The target was an S26 family signal peptidase from the Terrabacteria group, possibly a single domain of it.

Target sequence: MTDRIENVLASEGLFVNTTAGVSMWPMLRDRRDVIVIRPLRDGERLKIGDVPLYRDGDRYVLHRVVGVHDGWYAIRGDNCLPTERVPNDRILGVLCEFHRGARRVNVESRGYRMYWRFWLAVWPVRKLWKLVHGGLLGLRP

Starting nanobody, numbered sequentially along the chain: QVQLQESGGGLVQAGGSLRLSCAASGSVKNPILLTWYRQAPGKQREWVATMLADGTPYYASSVEGRFTLSRDNAKNTVYLQMNSLKPEDTAVYYCNLNTEEAEYWGQGTQVTVSS

Predicted structure:
């Protein structure tokens, strides 16, 4: 616990590590891919599609903004059903780059923008699919 | 089973250079990233630099431009070339290897920069 991420971001301007879990699948795989997080710039507001890092109790969460509101963001993992309400002051940083295997992806690239726009657009279909499979096979996180 | 061994530390005057090595023994499978950290007495461990499996380096702002990562895949060794050293670089330097299976730590090597 000696390296709190918010301290690394404040002092060094960058945080680089792997991720755990499958909440951002298919973009990120459990302990295979690498994320690069930067701090927010002064006055910066996140946009739909951005992937902030925020704290939820004792854990760090890296999920996608699906809605922007006054004072908070609606945030959901790419492979998750729940949408969370996250106040502005809980945002520690934002994804600026990731490596999926050998492929380096800058979040400003056109191909990446097309990916997440598509992924969000098909959310109603993905939600229905998860509910049907959850109901037929039991509940899954 | 993987073991990491750091070497190359020592005493150097301000403005000098040292090259640290992090050698992995054993069979390293599915490496993701190798990170250098440092810790001065009474202080929290501090990120220094990270090398990804494909060789891409990232540096903390406090060392960028002065420190350079490199590697020798034949020797399973990552190097940290430290130039223009300052007294505030004085610390125990640790290497850390993350693989798909586990995280490994070295024992550390002391770097002391005198003014």
């Amino acid at each position: 616990m000696t390296d709190r991420i918010e301290n690394v971001l404040a002092s060094e301007g960058l945080f680089v590590n792997t991720t755990a879990g499958v909440s951002m699948w298919p973009m990120l795989r459990d302990r295979r891919d690498v994320i690069v997080i930067r701090p927010l710039r002064d006055g910066e507001r996140l946009k739909i599609g951005d992937v902030p890092l925020y704290r939820d109790g004792d854990r760090y969460v890296l999920h996608r903004v699906v809605g922007v509101h006054d004072g908070w963001y609606a945030i959901r993992g790419d492979n998750c059903l729940p949408t969370e309400r996250v106040p502005n002051d809980r945002i520690l940083g934002v994804l600026c780059e990731f490596h999926r295997g050998a492929r380096r992806v800058n979040v400003e690239s056109r191909g990446y923008r097309m990916y997440w726009r598509f992924w969000l657009a098909v959310w109603p279909v993905r939600k229905l699919w998860k509910l049907v499979h959850g109901g037929l096979l039991g509940l899954r996180p | 089973q993987v073991q990491l061994q750091e070497s190359g530390g020592g005493l150097v005057q301000a403005g000098g250079s040292l090259r640290l090595s992090c050698a992995a023994s054993g069979s390293v499978k599915n490496p993701i990233l190798l990170t250098w950290y440092r810790q001065a007495p009474g202080k929290q461990r501090e990120w220094v630099a990270t090398m990804l499996a494909d060789g891409t380096p990232y540096y903390a702002s406090s060392v960028e431009g002065r420190f350079t990562l490199s590697r020798d895949n034949a020797k399973n060794t990552v190097y940290l070339q430290m130039n223009s050293l300052k007294p505030e670089d004085t610390a125990v330097y640790y290497c850390n290897l993350n693989t798909e299976e586990a995280e490994y730590w070295g024992q550390g090597t002391q770097v002391t920069v005198s003014s």

Nothing was assayed; all structures and effects on binding were predicted by a model.

## Candidate 1

The mutation p.Leu52Trp replaced a CDR2 leucine that rested against target Val34 and His99. Binding was predicted to fall sharply, and the starting nanobody remained the parent. The variant could not be placed reliably on the target, possibly because the indole was too bulky for the space beside these residues.

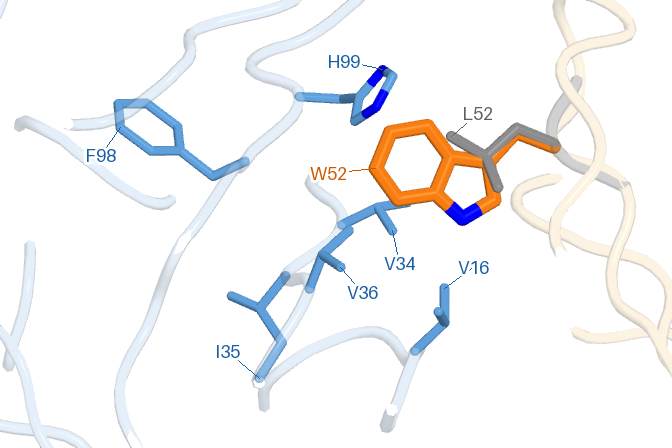
The p.Leu52Trp variant laid onto the parent's pose near target Val34 and His99, with the old side chain gray, the new one orange and target residues blue. Here and below, any dashes link polar atoms that lie close in one sampled model; the description keeps to bonds found in a majority of the models.

## Candidate 2

Binder Tyr58, in CDR2, lay against target Leu14, Val16 and Val36 and hydrogen-bonded to Glu97 and His99. Predicted binding by the p.Tyr58Leu variant trailed far behind that of the parent. No dependable pose emerged. Leucine, though hydrophobic, probably could not replace the reach and flat face of the ring.

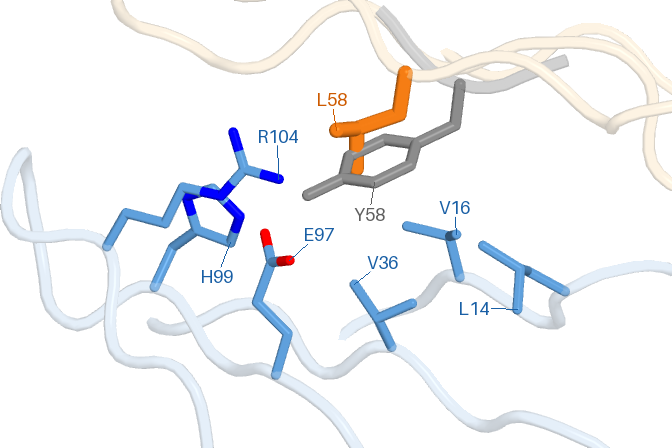
The p.Tyr58Leu site with target Leu14, Val16, Val36, Glu97 and His99.

## Candidate 3

This candidate combined p.Leu33Asn in CDR1 with p.Glu100Gly in CDR3. The leucine had contacted target Asn17, Thr18 and Val34, and the glutamate had formed a salt bridge with target Arg32. Were both adopted, the target was expected to be held much more weakly. The modelled pose was uncertain, and the loss of a nonpolar side chain could not be separated from the loss of a charge.

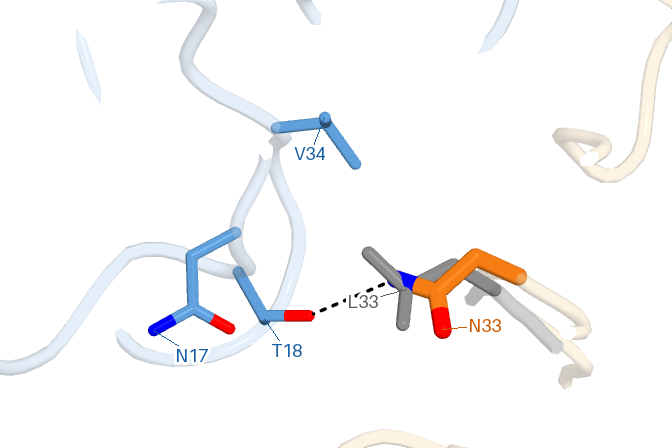
The p.Leu33Asn site with target Asn17, Thr18 and Val34.

## Candidate 4

The mutation p.Thr99Tyr altered a CDR3 residue whose backbone hydrogen-bonded to target Arg31. With this change, predicted binding went down. The tyrosine found no lasting contact, and binder Glu100 lost its salt bridge to target Arg32, although binder Glu101 gained one to Arg31. Binder Ser61 also fitted less closely against target Glu12. The substitution may have shifted CDR3 without adding useful surface.

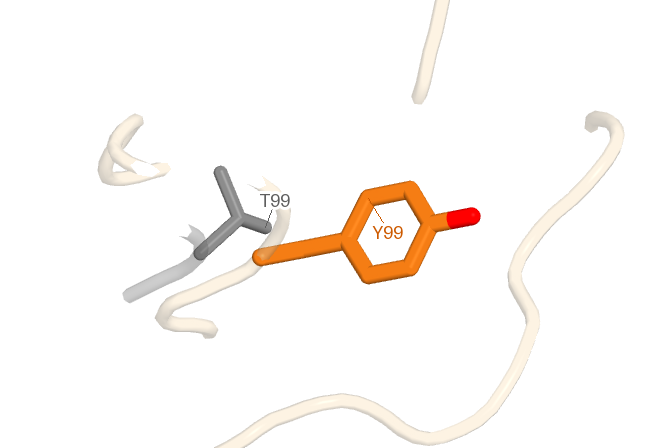
The p.Thr99Tyr site, with no target residue close enough to be drawn.

## Candidate 5

Here p.Tyr58Asp replaced the ring spanning target Leu14, Val16, Val36, Glu97 and His99, while p.Asn98Gln lengthened a CDR3 side chain hydrogen-bonded to target Arg31. Computed binding fell well short of the parent's, and no credible complex was obtained. A carboxylate would plausibly suit neither the hydrophobic patch nor nearby Glu97, but the glutamine could also have contributed.

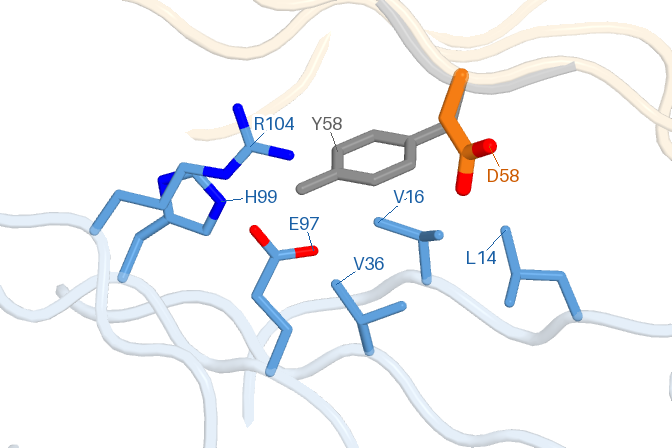
The p.Tyr58Asp mutation, laid onto the parent's pose, near target Leu14, Val16, Val36, Glu97 and His99.

## Candidate 6

The mutation p.Tyr58Phe removed only the hydroxyl from the residue that hydrogen-bonded to target Glu97 and His99. Were it adopted, the target was predicted to be held about as tightly, and the parent was retained. Phenylalanine gave up both bonds but still covered target Leu14, Val16 and Val36, suggesting that the ring alone sufficed in this background.

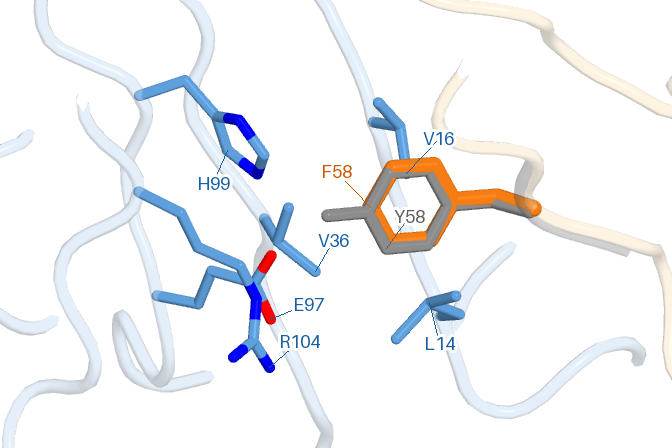
The p.Tyr58Phe site with target Leu14, Val16, Val36, Glu97 and His99.

## Candidate 7

The mutations p.Thr56Ser and p.Thr99Ile affected a CDR2 threonine touching target His99 and the CDR3 threonine whose backbone bonded to target Arg31. When both were made, modelled binding declined. The serine only grazed target His99 and Arg104, and the isoleucine made no persistent contact. Either the missing methyl group or a disturbed CDR3 could have been responsible.

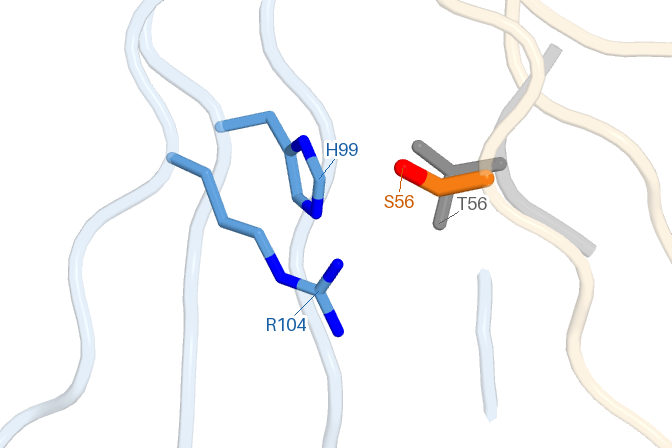
The p.Thr56Ser site with target His99 and Arg104.

## Candidate 8

The mutation p.Leu52His replaced the leucine lying against target Val34 and His99. Predicted binding by this variant surpassed that of the parent, and it became the new parent.

Histidine kept both contacts. Binder Asp54 gained a hydrogen bond to target His99, while binder Ile32 and Leu33 reached target Arg32 and Val16, respectively. Lost were the binder's Glu100 salt bridge, its Thr99 backbone bond and a Ser61 backbone bond to target Glu12. A compact, polar ring may have seated CDR2 better against this partly polar strand, where the larger tryptophan had not been accommodated.

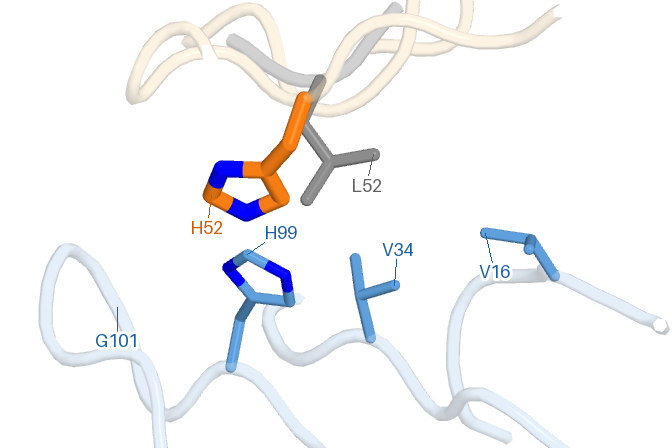
The p.Leu52His site with target Val16, Val34, His99 and Gly101.

## Candidate 9

Here p.His52Leu restored leucine beside target Val34 and His99, and p.Ala102Gly trimmed a CDR3 residue with no regular target contact. Were the pair adopted, the target was expected to be held more weakly. Leucine touched the same two residues and glycine brushed target Arg31, but the contacts recently gained by binder Ile32, Leu33 and Asp54 disappeared. This was consistent with a benefit from histidine, although the glycine was not tested alone.

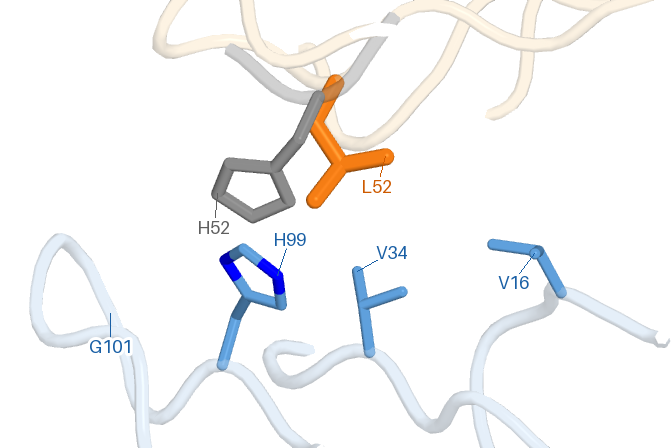
The p.His52Leu site with target Val16, Val34, His99 and Gly101.

## Candidate 10

Adjacent CDR2 residues were changed by p.Ala53Tyr and p.Asp54Thr. The alanine had made no sustained contact, whereas the aspartate had hydrogen-bonded to target His99. With both mutations, predicted binding went up, and they were carried forward with binder His52 as the new parent.

Binder Tyr53 lay against target Gly101 and Ala102 and hydrogen-bonded to their backbone, while binder Thr54 touched that same alanine. Binder Leu33 lost contact with target Val16. The gain probably came from engaging this target loop, whose small residues leave the backbone accessible, but neither mutation could be credited individually.

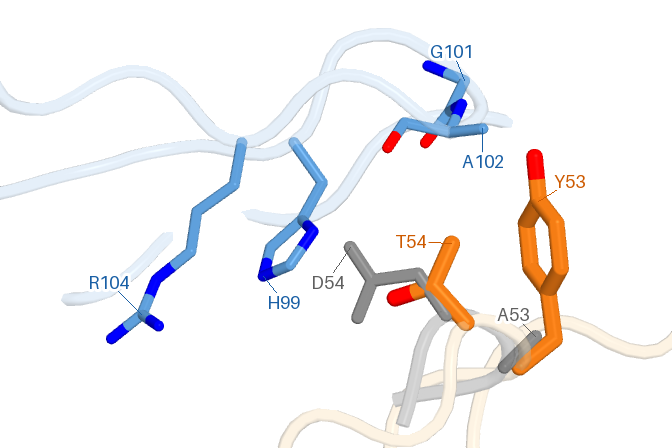
The p.Ala53Tyr and p.Asp54Thr sites with target His99, Gly101, Ala102 and Arg104.

## Candidate 11

The mutation p.Tyr58Phe was made in the current parent, where the tyrosine contacted target Val16, Val36 and Glu97 and hydrogen-bonded to Glu97 and His99. Computed binding by the variant was far below that of the parent.

The ring remained against these residues and touched target Leu14, but its hydrogen bonds were gone. So were those from binder His52 to target His99 and from binder Tyr53 to target Gly101, although binder Glu100 regained its salt bridge. The hydroxyl, dispensable in candidate 6, now appeared to support the bonding network of the remodelled CDR2.

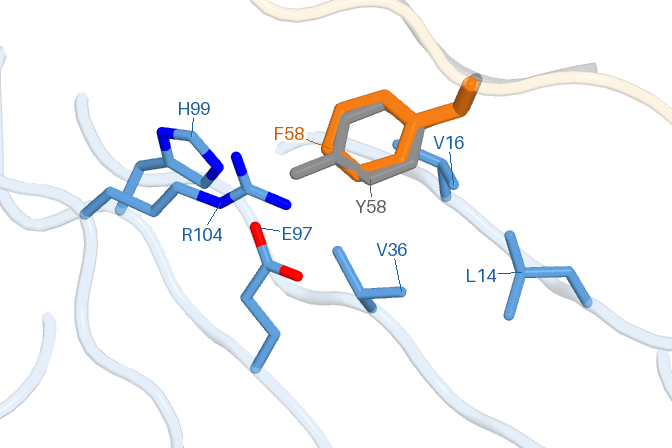
The p.Tyr58Phe site with target Leu14, Val16, Val36, Glu97 and His99.

## Candidate 12

This candidate carried p.Ile32Leu, at a CDR1 residue touching target Thr18 and Arg32, and p.Thr56Val, at a residue touching target His99 and Arg104. Were both adopted, the target was predicted to be held about equally well, so the parent was kept. Both replacements preserved their contacts, and binder Leu33 again reached target Val16. Similar size seemed sufficient at these sites, with no evident need for the threonine hydroxyl.

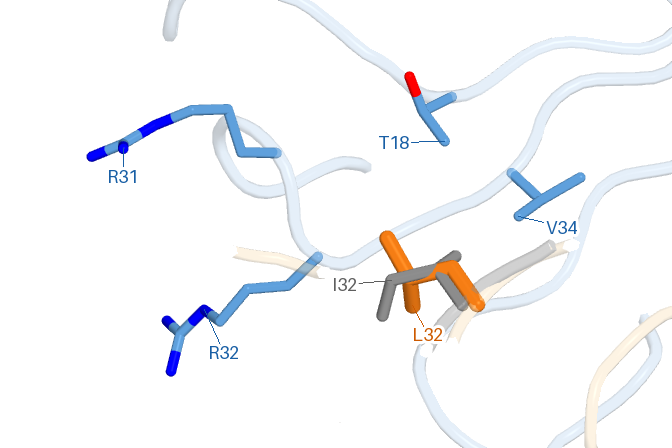
The p.Ile32Leu site with target Thr18, Arg31, Arg32 and Val34.

## Candidate 13

In CDR2, p.Thr50Met lengthened a residue in marginal contact with target Val16, and p.Tyr58Gly removed the side chain engaging target Val16, Val36, Glu97 and His99. With these changes, predicted binding dropped steeply. No trustworthy pose was found. Loss of the ring was a likely cause, given the earlier variants, but the methionine's effect remained unknown.

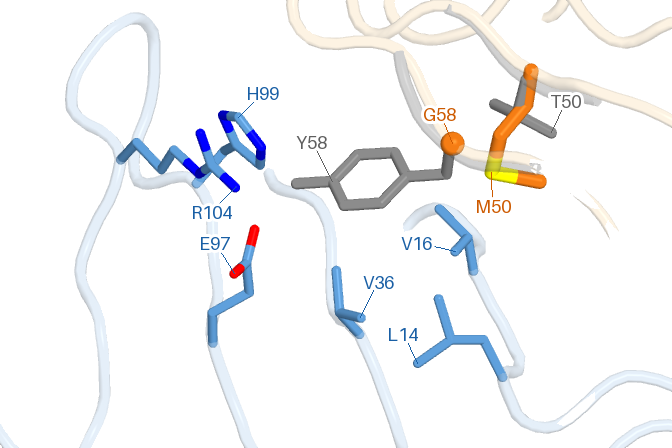
The p.Thr50Met and p.Tyr58Gly variant laid onto the parent's pose near target Val16, Val36, Glu97 and His99.

## Candidate 14

The mutations p.Leu33Ser and p.Tyr58Gln replaced the leucine against target Asn17, Thr18 and Val34 and the tyrosine against target Val16, Val36 and Glu97. Modelled binding lagged far behind the parent's. The nanobody took a different pose, with the serine hydrogen-bonded to target Glu97 and the glutamine against target His99. Polar residues at both sites presumably left too little hydrophobic surface to hold the original arrangement.

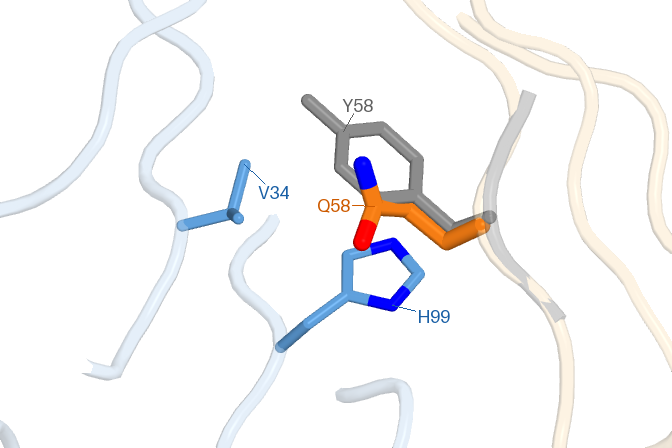
The p.Tyr58Gln site near target Val34 and His99, with the parent laid onto the new pose.

## Candidate 15

The mutation p.Leu33Ser was next made alone, at the residue contacting target Asn17, Thr18 and Val34. Were it adopted, the target was expected to be held far more weakly. Serine made no stable contact, and binder Tyr53 lost its hydrogen bond to target Gly101. This isolated the importance of the leucine, whose nonpolar bulk probably filled space that serine could not.

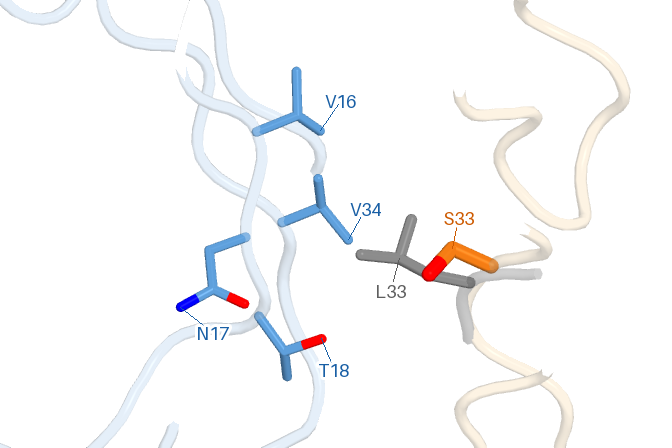
The p.Leu33Ser site with target Val16, Asn17, Thr18 and Val34.

## Candidate 16

The single mutation p.Thr99Ile changed a residue that, in this parent, only skimmed target Arg31. When it was made, predicted binding decreased. Isoleucine had no consistent contact; binder Glu100 regained its salt bridge to target Arg32, but binder Tyr53 lost its bond to target Gly101. Direct contacts explained little, and the threonine may instead have helped shape CDR3.

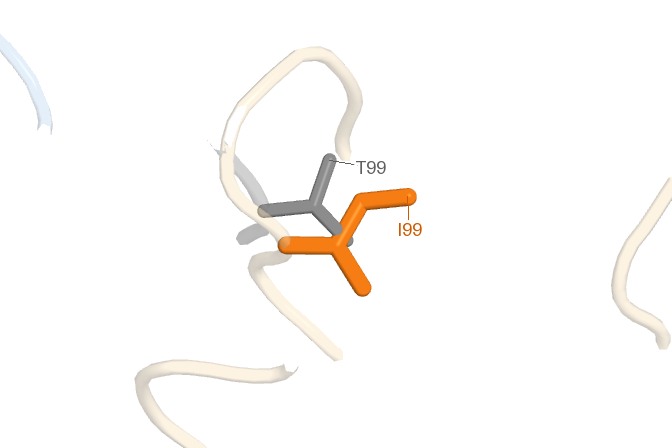
The p.Thr99Ile site, with no target residue near enough to be shown.

## Candidate 17

Here p.Leu33Gln replaced the leucine beside target Asn17, Thr18 and Val34, and p.Thr54Ser shortened the residue touching target Ala102. Predicted binding by the variant was much poorer than the parent's, and its position on the target was unresolved. A polar amide at binder position 33 was a plausible cause, although a contribution from the serine could not be excluded.

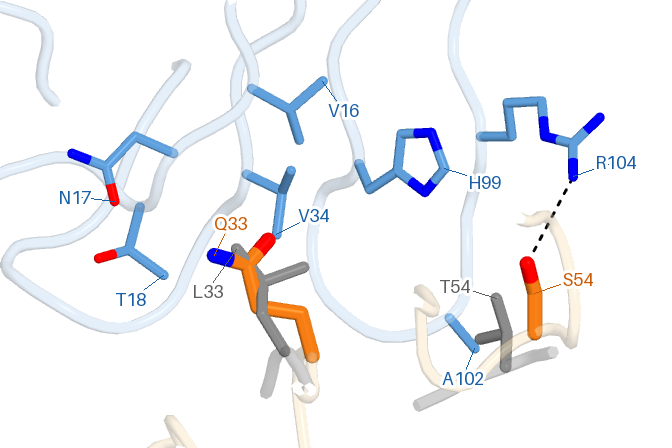
The p.Leu33Gln and p.Thr54Ser sites with target Asn17, Thr18, Val34 and Ala102.

## Candidate 18

The mutation p.Leu33Val shortened the side chain contacting target Asn17, Thr18 and Val34, while p.Tyr58Phe removed the hydroxyl bonded to target Glu97 and His99. Were both adopted, the target was predicted to be held much less tightly. No reliable pose was obtained. Phenylalanine alone had been very costly in this parent, so valine could not be judged separately.

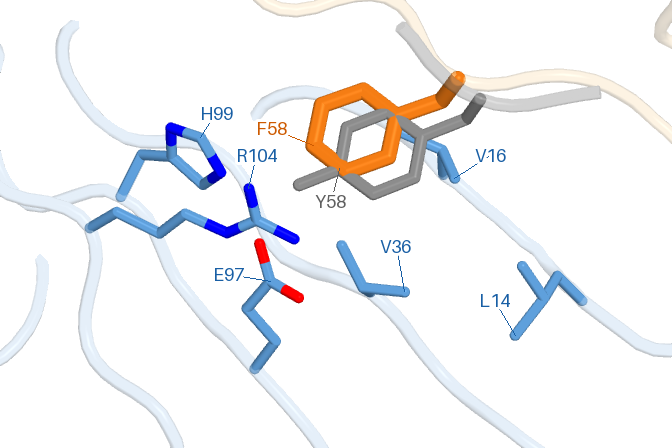
The p.Tyr58Phe site with target Leu14, Val16, Val36, Glu97 and His99.

## Final design and target preferences

The best design was candidate 10, carrying p.Leu52His, p.Ala53Tyr and p.Asp54Thr. Its predicted binding far exceeded that of the starting nanobody, and its interface was modelled with confidence.

Final sequence: QVQLQESGGGLVQAGGSLRLSCAASGSVKNPILLTWYRQAPGKQREWVATMHYTGTPYYASSVEGRFTLSRDNAKNTVYLQMNSLKPEDTAVYYCNLNTEEAEYWGQGTQVTVSS

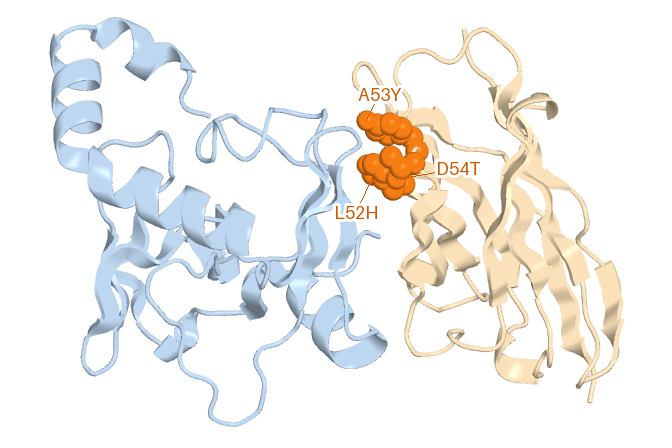
The final complex, with the target pale blue, the binder pale orange and side chains that differ from the start shown as orange spheres.

The predictions favored a binder that covered the target's hydrophobic strand residues and hydrogen-bonded along their polar edge. Leucine was preferred at binder position 33, against target Asn17, Thr18 and Val34. Tyrosine was preferred at binder position 58, with its ring on target Val16 and Val36 and its hydroxyl serving Glu97 and His99. The compact histidine at binder position 52 suited target Val34 and His99, and the binder's Tyr53 and Thr54 together extended the interface to the target's Gly101–Ala102 loop.

Binder positions 32 and 56 jointly tolerated hydrophobic residues of similar size. Framework Trp47 lay against target Glu12 and Leu14, and framework Ser61 and Ser62 hydrogen-bonded to Glu12, but these were never varied.

The predictions disfavored tryptophan at binder position 52, small or polar residues at 33, and tyrosine or isoleucine in place of threonine at 99. They also disfavored losing the ring at 58 or, once CDR2 had been remodelled, its hydroxyl. A salt bridge from binder Glu100 to target Arg32 did not make up for such changes.